# Nanobody design against an archaeal chorismate mutase domain-containing protein

The target is a chorismate mutase domain-containing protein from Archaea, possibly a single domain of it: MVRNYSEIRREILETDTQILNLIKKRQELFGELGDVKRRKGIPLLDSGEISERIIHLREEAARLSLDQESIVSIAEILERMAYRAQKSP

The starting nanobody, numbered sequentially: QVQLVETGGGLVQAGGSLRLSCAASGRTFYIYSIAWFRQAPGTEREFVALISSDGSTRYADSVKGRFVISRDNDKNMAYLQMNSLKSEDTAIYYCGATYLEVDDDVGATRQYLYWGQGTQVTVSS

All structures and binding effects here come from model predictions, so experiments might show something different.

## Y32W, D104G and R110L

The binder's Tyr32, in CDR1, hydrogen-bonds to target Glu76. In CDR3, Asp104 hydrogen-bonds to target Tyr83 and forms a salt bridge with Lys87, while Arg110 grazes target Pro43 and Ser47. The mutant shows a large predicted loss against the starting design.

Trp32 only brushes target Glu76, Leu110 skims target Leu45, and Gly104 holds no steady contact. Removing polar bonds at separate sites probably accounts for the loss.

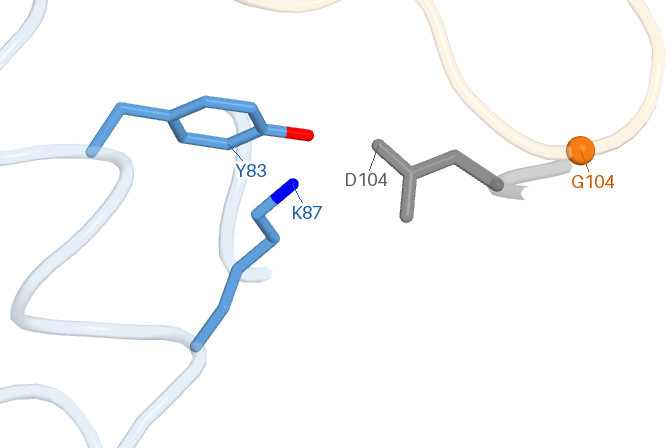
D104G beside target Tyr83 and Lys87, with the old side chain in gray, the new residue in orange and the target in blue. These views use one predicted model apiece and draw its polar contacts as dashes; a bond that most other predictions lack is treated as absent in the text.

## Y30M, Y32G and Y99M

Binder Tyr30 lightly touches target Ile77, and Tyr32 bonds to target Glu76. Tyr99, in CDR3, lies against target Leu45, Ile50, Glu79, Arg80 and Tyr83 and hydrogen-bonds to the Glu76 backbone. Replacing all three brings a large predicted loss.

The mutant has no reliable bound pose. Methionine lacks tyrosine's ring and hydroxyl, and glycine may loosen CDR1, so either could contribute.

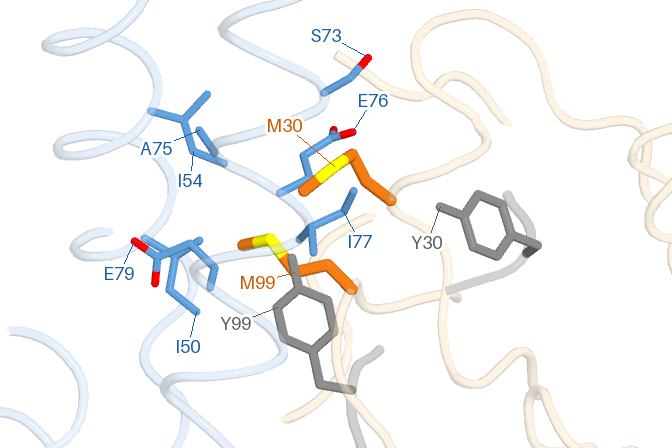
Y99M and Y30M overlaid on the baseline pose, near target Ile50, Glu76, Ile77 and Glu79.

## I31L, Y32K and Y112N

Binder Ile31 rests on target Glu76 and Ile77, and its backbone bonds to Arg80. Tyr32 bonds to target Glu76, while Tyr112 in CDR3 just reaches target Ser47. The predicted loss is large.

No dependable pose emerges. Lysine might be expected to pair with target Glu76, but an opposite charge nearby does not rescue this combination.

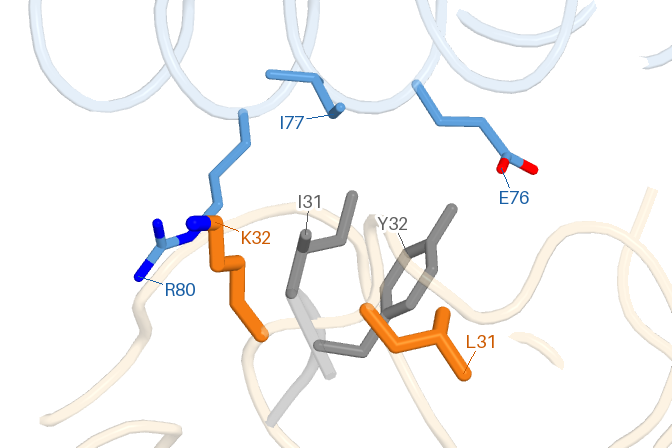
I31L and Y32K overlaid on the baseline pose, beside target Glu76, Ile77 and Arg80.

## Y30N, I31Y and Y32F

These consecutive CDR1 residues face one target helix, where Tyr30 brushes Ile77, Ile31 contacts Glu76, Ile77 and Arg80, and Tyr32 bonds to Glu76. The result is a predicted gain, and the mutant becomes the baseline.

Tyr31 lies against target Ile77 and Arg80, Phe32 rests on target Glu76, and Asn30 grazes target Arg80. Binder Thr28 gains contact with target Ile77, and Arg110 and Leu113 with target Ser47, although Gln1 and Arg27 give up some contact. Aromatic packing along the helix may outweigh the lost hydrogen bonds, but no single mutation can take the credit.

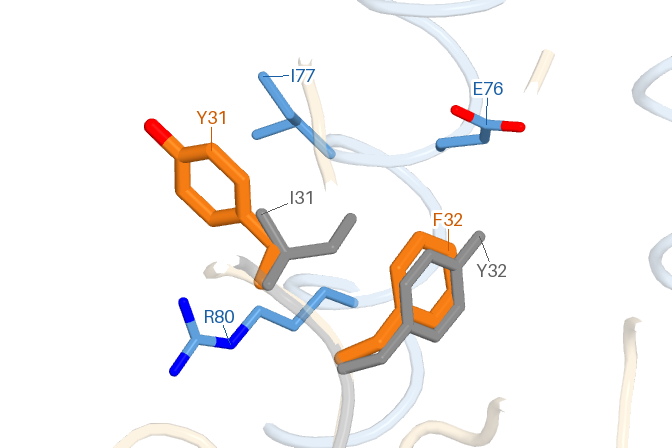
I31Y and Y32F beside target Glu76, Ile77 and Arg80.

## D104E and Q111S

In CDR3, Asp104 bonds to target Tyr83 and Lys87, and Gln111 leans on target Leu45. Changing both gives a predicted gain, so both mutations join the baseline.

Glu104 keeps the hydrogen bond and salt bridge and adds packing against target Tyr83, plausibly through its extra methylene. Ser111 stays against target Leu45 and hydrogen-bonds to its backbone. Binder Arg110 now rests on target Pro43, while Asp103 loses its salt bridge to target Lys87. Either mutation may improve the loop's fit.

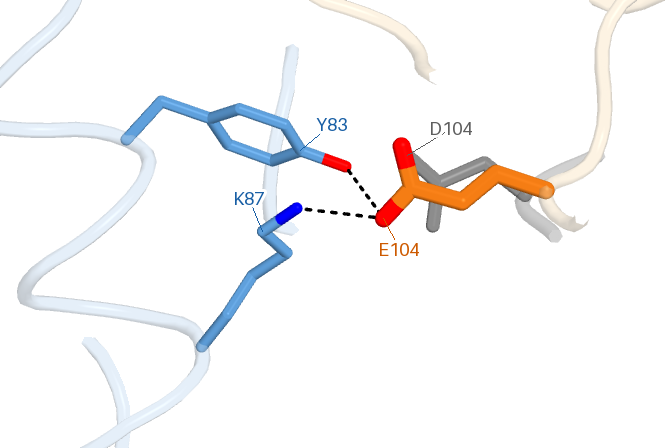
D104E beside target Tyr83 and Lys87.

## R110D, L113F and Y114Q

Binder Arg110 rests on target Pro43 and bonds through its backbone to Ser47. Further along CDR3, Leu113 contacts target Ile50, and Tyr114 both touches and hydrogen-bonds to target Glu76. A large predicted loss follows.

Asp110 keeps the backbone bonds but leaves target Pro43, Phe113 shifts to target Ser47, and Gln114 makes no lasting contact. The backbone bonds seem unable to compensate for the lost side-chain contacts.

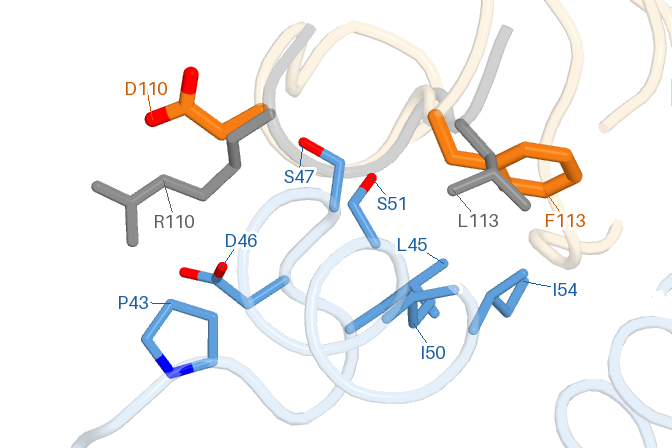
R110D and L113F near target Pro43, Ser47 and Ile50.

## Y99F and S111E

Besides packing, binder Tyr99 and Ser111 hydrogen-bond to the target backbone, at Glu76 and Leu45 respectively. This mutant suffers a large predicted loss.

Phe99 retains most of the packing, except on target Ile50, and Glu111 still touches target Leu45, but the bonds to the backbone disappear. Neither new side chain has a hydroxyl to donate a hydrogen bond, which suggests that packing alone is insufficient at one or both sites.

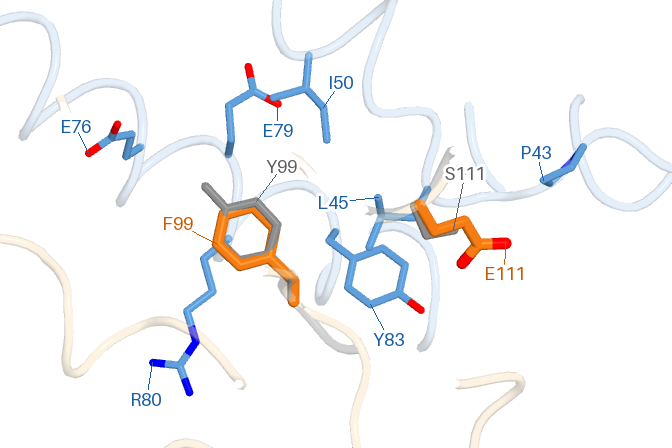
Y99F and S111E among target Leu45, Ile50, Glu76 and Tyr83.

## F32Y, Y99N and E104Q

Binder Phe32 rests on target Glu76, Tyr99 sits between target Leu45 and the Glu76 helix, and Glu104 engages target Tyr83 and Lys87. Together the mutations cause a large predicted loss.

The mutant cannot be placed with confidence. Asparagine is probably too small to replace the ring, and glutamine lacks the charge for a salt bridge.

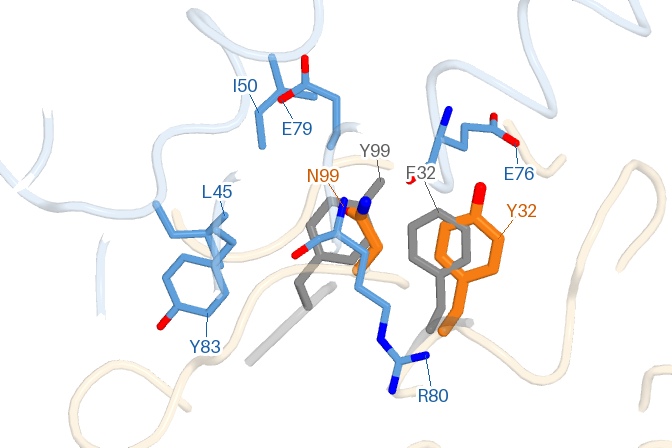
Y99N and F32Y overlaid on the baseline pose, near target Leu45, Glu76, Arg80 and Tyr83.

## S53G, Y99M and S111T

Ser53, in CDR2, hydrogen-bonds to target Arg80, while binder Tyr99 and Ser111 bond to the target backbone. The outcome is a predicted loss.

Gly53 loses steady contact. Met99 touches target Leu45, Glu79 and Arg80 but misses Ile50, Tyr83 and the Glu76 backbone. Thr111 touches target Leu45 without bonding to it, perhaps because branching misdirects its hydroxyl. The missing hydrogen bonds and thinner packing are likely causes.

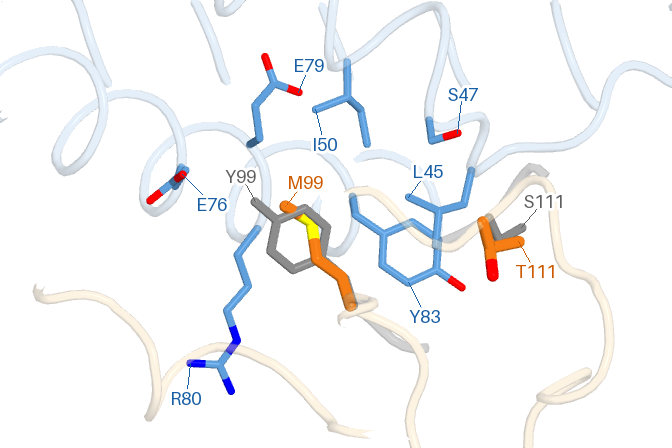
Y99M and S111T among target Leu45, Ile50, Glu79, Arg80 and Tyr83.

## Y31H and L113I

Binder Tyr31 covers target Ile77 and Arg80, and Leu113 meets target Ile50. The pair produces a large predicted loss.

His31 contacts target Glu76 and Ile77 but leaves Arg80, while Ile113 keeps target Ile50 and adds Ser47. Binder Arg27 rearranges, pairing with target Glu69 but approaching the like-charged Arg58. That repulsion may contribute, though the contacts do not clearly explain so large an effect.

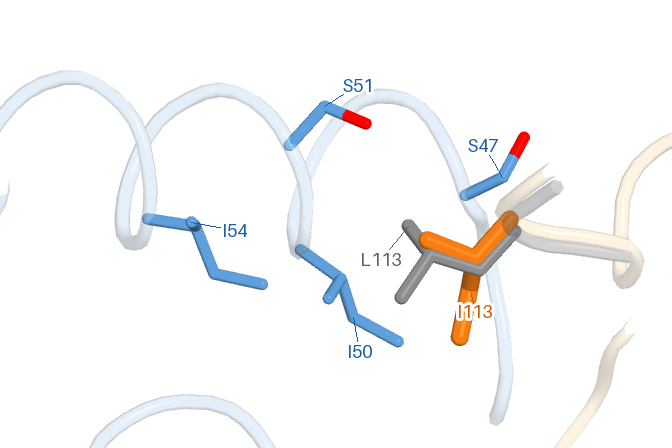
L113I beside target Ser47, Ile50, Ser51 and Ile54.

## T98K and R110H

In CDR3, Thr98 only skims target Leu45, while Arg110 contacts target Pro43 and Ser47. The prediction is a large loss.

With no trustworthy pose, the cause is uncertain. A long, charged lysine next to binder Tyr99 could disturb the loop, or histidine could fit poorly at position 110.

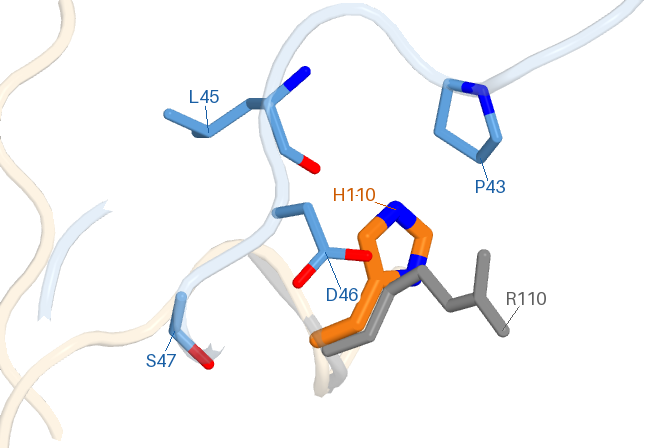
R110H near target Pro43, Leu45, Asp46 and Ser47.

## Y31I and E101D

Binder Tyr31 lies on target Ile77 and Arg80, and Glu101 in CDR3 forms a salt bridge with target Arg84. Predicted binding is essentially unchanged, and the baseline stays.

Ile31 recovers its original contacts with target Glu76, Ile77 and Arg80, and Asp101 switches to target Lys87. Binder Arg27 also pairs with target Asp67. The mutant appears to exchange comparable interactions, although opposing effects could be cancelling.

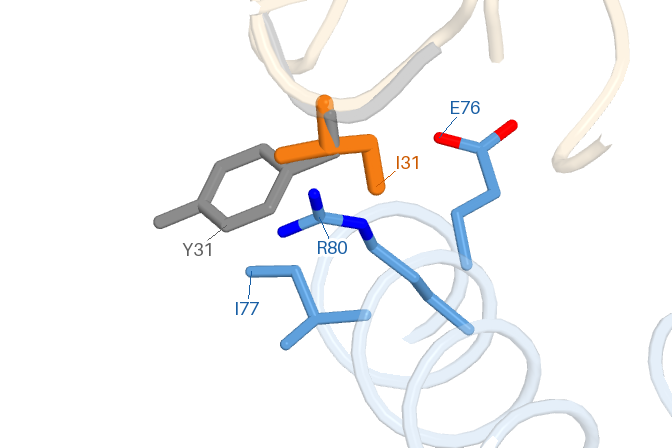
Y31I beside target Glu76, Ile77 and Arg80.

## Y99S, S111G and Y112R

Binder Tyr99 spans target Leu45, Ile50 and the Glu76 helix, Ser111 bonds to target Leu45, and the Tyr112 backbone bonds to target Ser47. These mutations lead to a large predicted loss.

No convincing pose is found. Serine keeps a hydroxyl at position 99, but is probably too short to reach the target backbone or fill the ring's space.

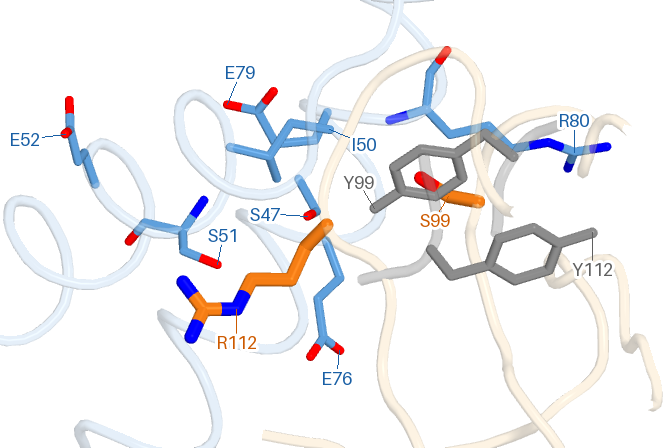
Y99S and Y112R overlaid on the baseline pose, near target Ser47, Ile50, Glu76 and Arg80.

## Y99I, S111I and Y112N

The same binder positions change, with their hydrogen bonds to target Glu76, Leu45 and Ser47 respectively. A large loss is predicted.

The binding mode is unresolved. Isoleucine cannot hydrogen-bond through its side chain, and its branched shape may suit neither the flat ring's site nor serine's.

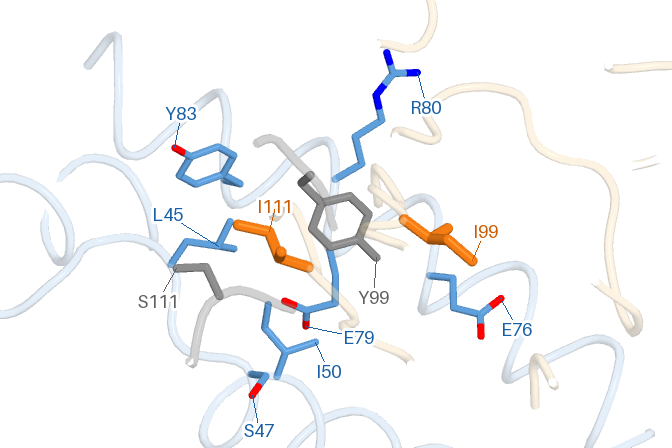
Y99I and S111I overlaid on the baseline pose, near target Leu45, Ile50, Glu76 and Tyr83.

## R27N and Y112N

Arg27, in CDR1, hydrogen-bonds to target Ser70 and the Glu69 backbone, and binder Tyr112 bonds to target Ser47. The mutant registers a predicted loss.

Asn112 preserves the backbone bond, while the shorter Asn27 bonds to target Ser73 instead. Binder Gln1 loses target Arg58 and Val72, and Thr28 loses its packing on target Glu76. This edge of the interface may depend on arginine's reach, though removing the Tyr112 ring could also matter.

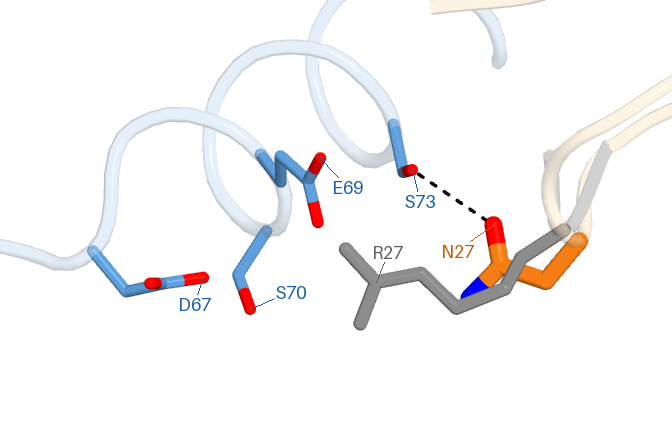
R27N near target Asp67, Glu69, Ser70 and Ser73.

## Y31R and Y99R

Binder Tyr31 and Tyr99 both press against target Arg80 and its neighbours. Arginine at both positions yields a large predicted loss.

The mutant has no well-defined pose. It may suffer from placing positive charges beside target Arg80 while also giving up aromatic packing.

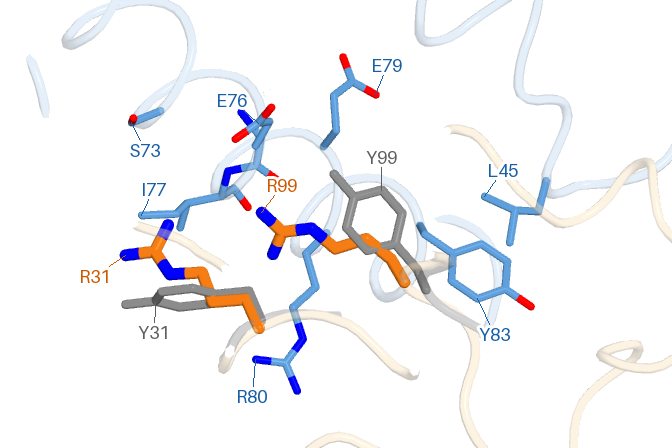
Y99R and Y31R overlaid on the baseline pose, near target Glu76, Ile77, Arg80 and Tyr83.

## Y31P and S111K

Binder Tyr31 contacts target Ile77 and Arg80, and Ser111 sits against target Leu45, bonded to its backbone. Here the predicted loss is large.

No pose is reliable enough to interpret. Proline could distort CDR1, and lysine may be too long for serine's place.

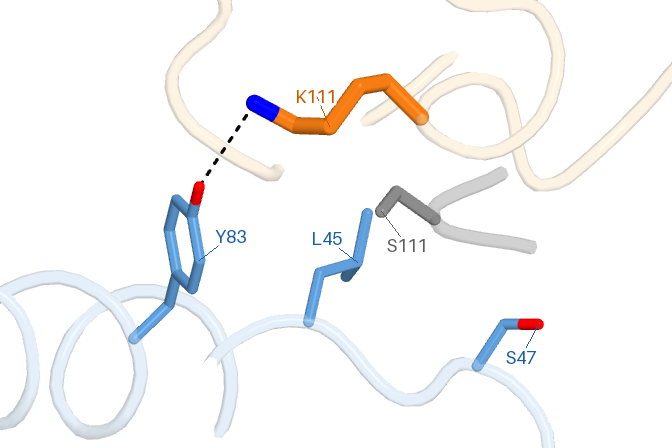
S111K beside target Leu45, Ser47 and Tyr83.

## Y31M, L100I and Y114R

Binder Tyr31 meets target Ile77 and Arg80, Leu100 in CDR3 touches target Leu45, and Tyr114 engages target Glu76. The combination gives a large predicted loss.

Met31 and Ile100 keep the same partners, but Arg114 finds no steady contact despite the acidic target residue nearby. Binder Gln1 moves from target Arg58 and Val72 to Ile54, and Thr28 stops packing against target Glu76. Losing Tyr114 is a plausible cause, though it is not tested alone.

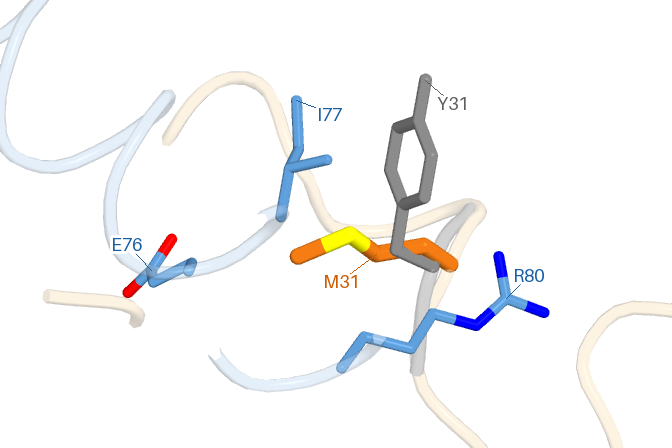
Y31M beside target Glu76, Ile77 and Arg80.

## Y30N, I31Y, Y32F, D104E and Q111S together

The best design carries these five mutations, with a predicted gain over the start and a confidently modelled interface: QVQLVETGGGLVQAGGSLRLSCAASGRTFNYFSIAWFRQAPGTEREFVALISSDGSTRYADSVKGRFVISRDNDKNMAYLQMNSLKSEDTAIYYCGATYLEVDEDVGATRSYLYWGQGTQVTVSS

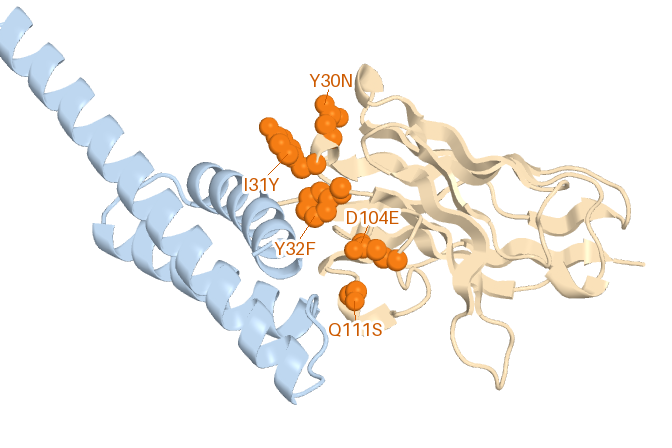
The final complex, with the target in pale blue, the binder in pale orange and the side chains that differ from the start as orange spheres.

## What the predictions favor

Because mutations come in groups, preferences at single positions are inferences. The best supported is tyrosine at binder position 99, whose ring lies among target Leu45, Ile50, Glu79, Arg80 and Tyr83 while its hydroxyl reaches the Glu76 backbone. Every mutant that replaces it shows a predicted loss, even with phenylalanine.

Around target Glu76, Ile77 and Arg80, the predictions favor packing from binder Phe32 and from tyrosine or possibly isoleucine at 31, with hydrogen bonds from Thr28, Ser53 and Tyr114. Target Arg84 and Lys87 suit acidic residues at binder positions 101 and 104, where Glu104 also packs against target Tyr83. From target Pro43 to Ile50, the favored binder residues are a small hydrogen-bonding Ser111, hydrophobic Leu100 and Leu113, and a long Arg110. Binder Arg27 supplies the reach to target Glu69 and Ser70.

The predictions argue against removing the hydroxyls that bond to the target backbone, neutralizing binder position 104, or putting branched or charged residues at 111. They also disfavor trading interface aromatics for lysine or arginine, even next to target Glu76.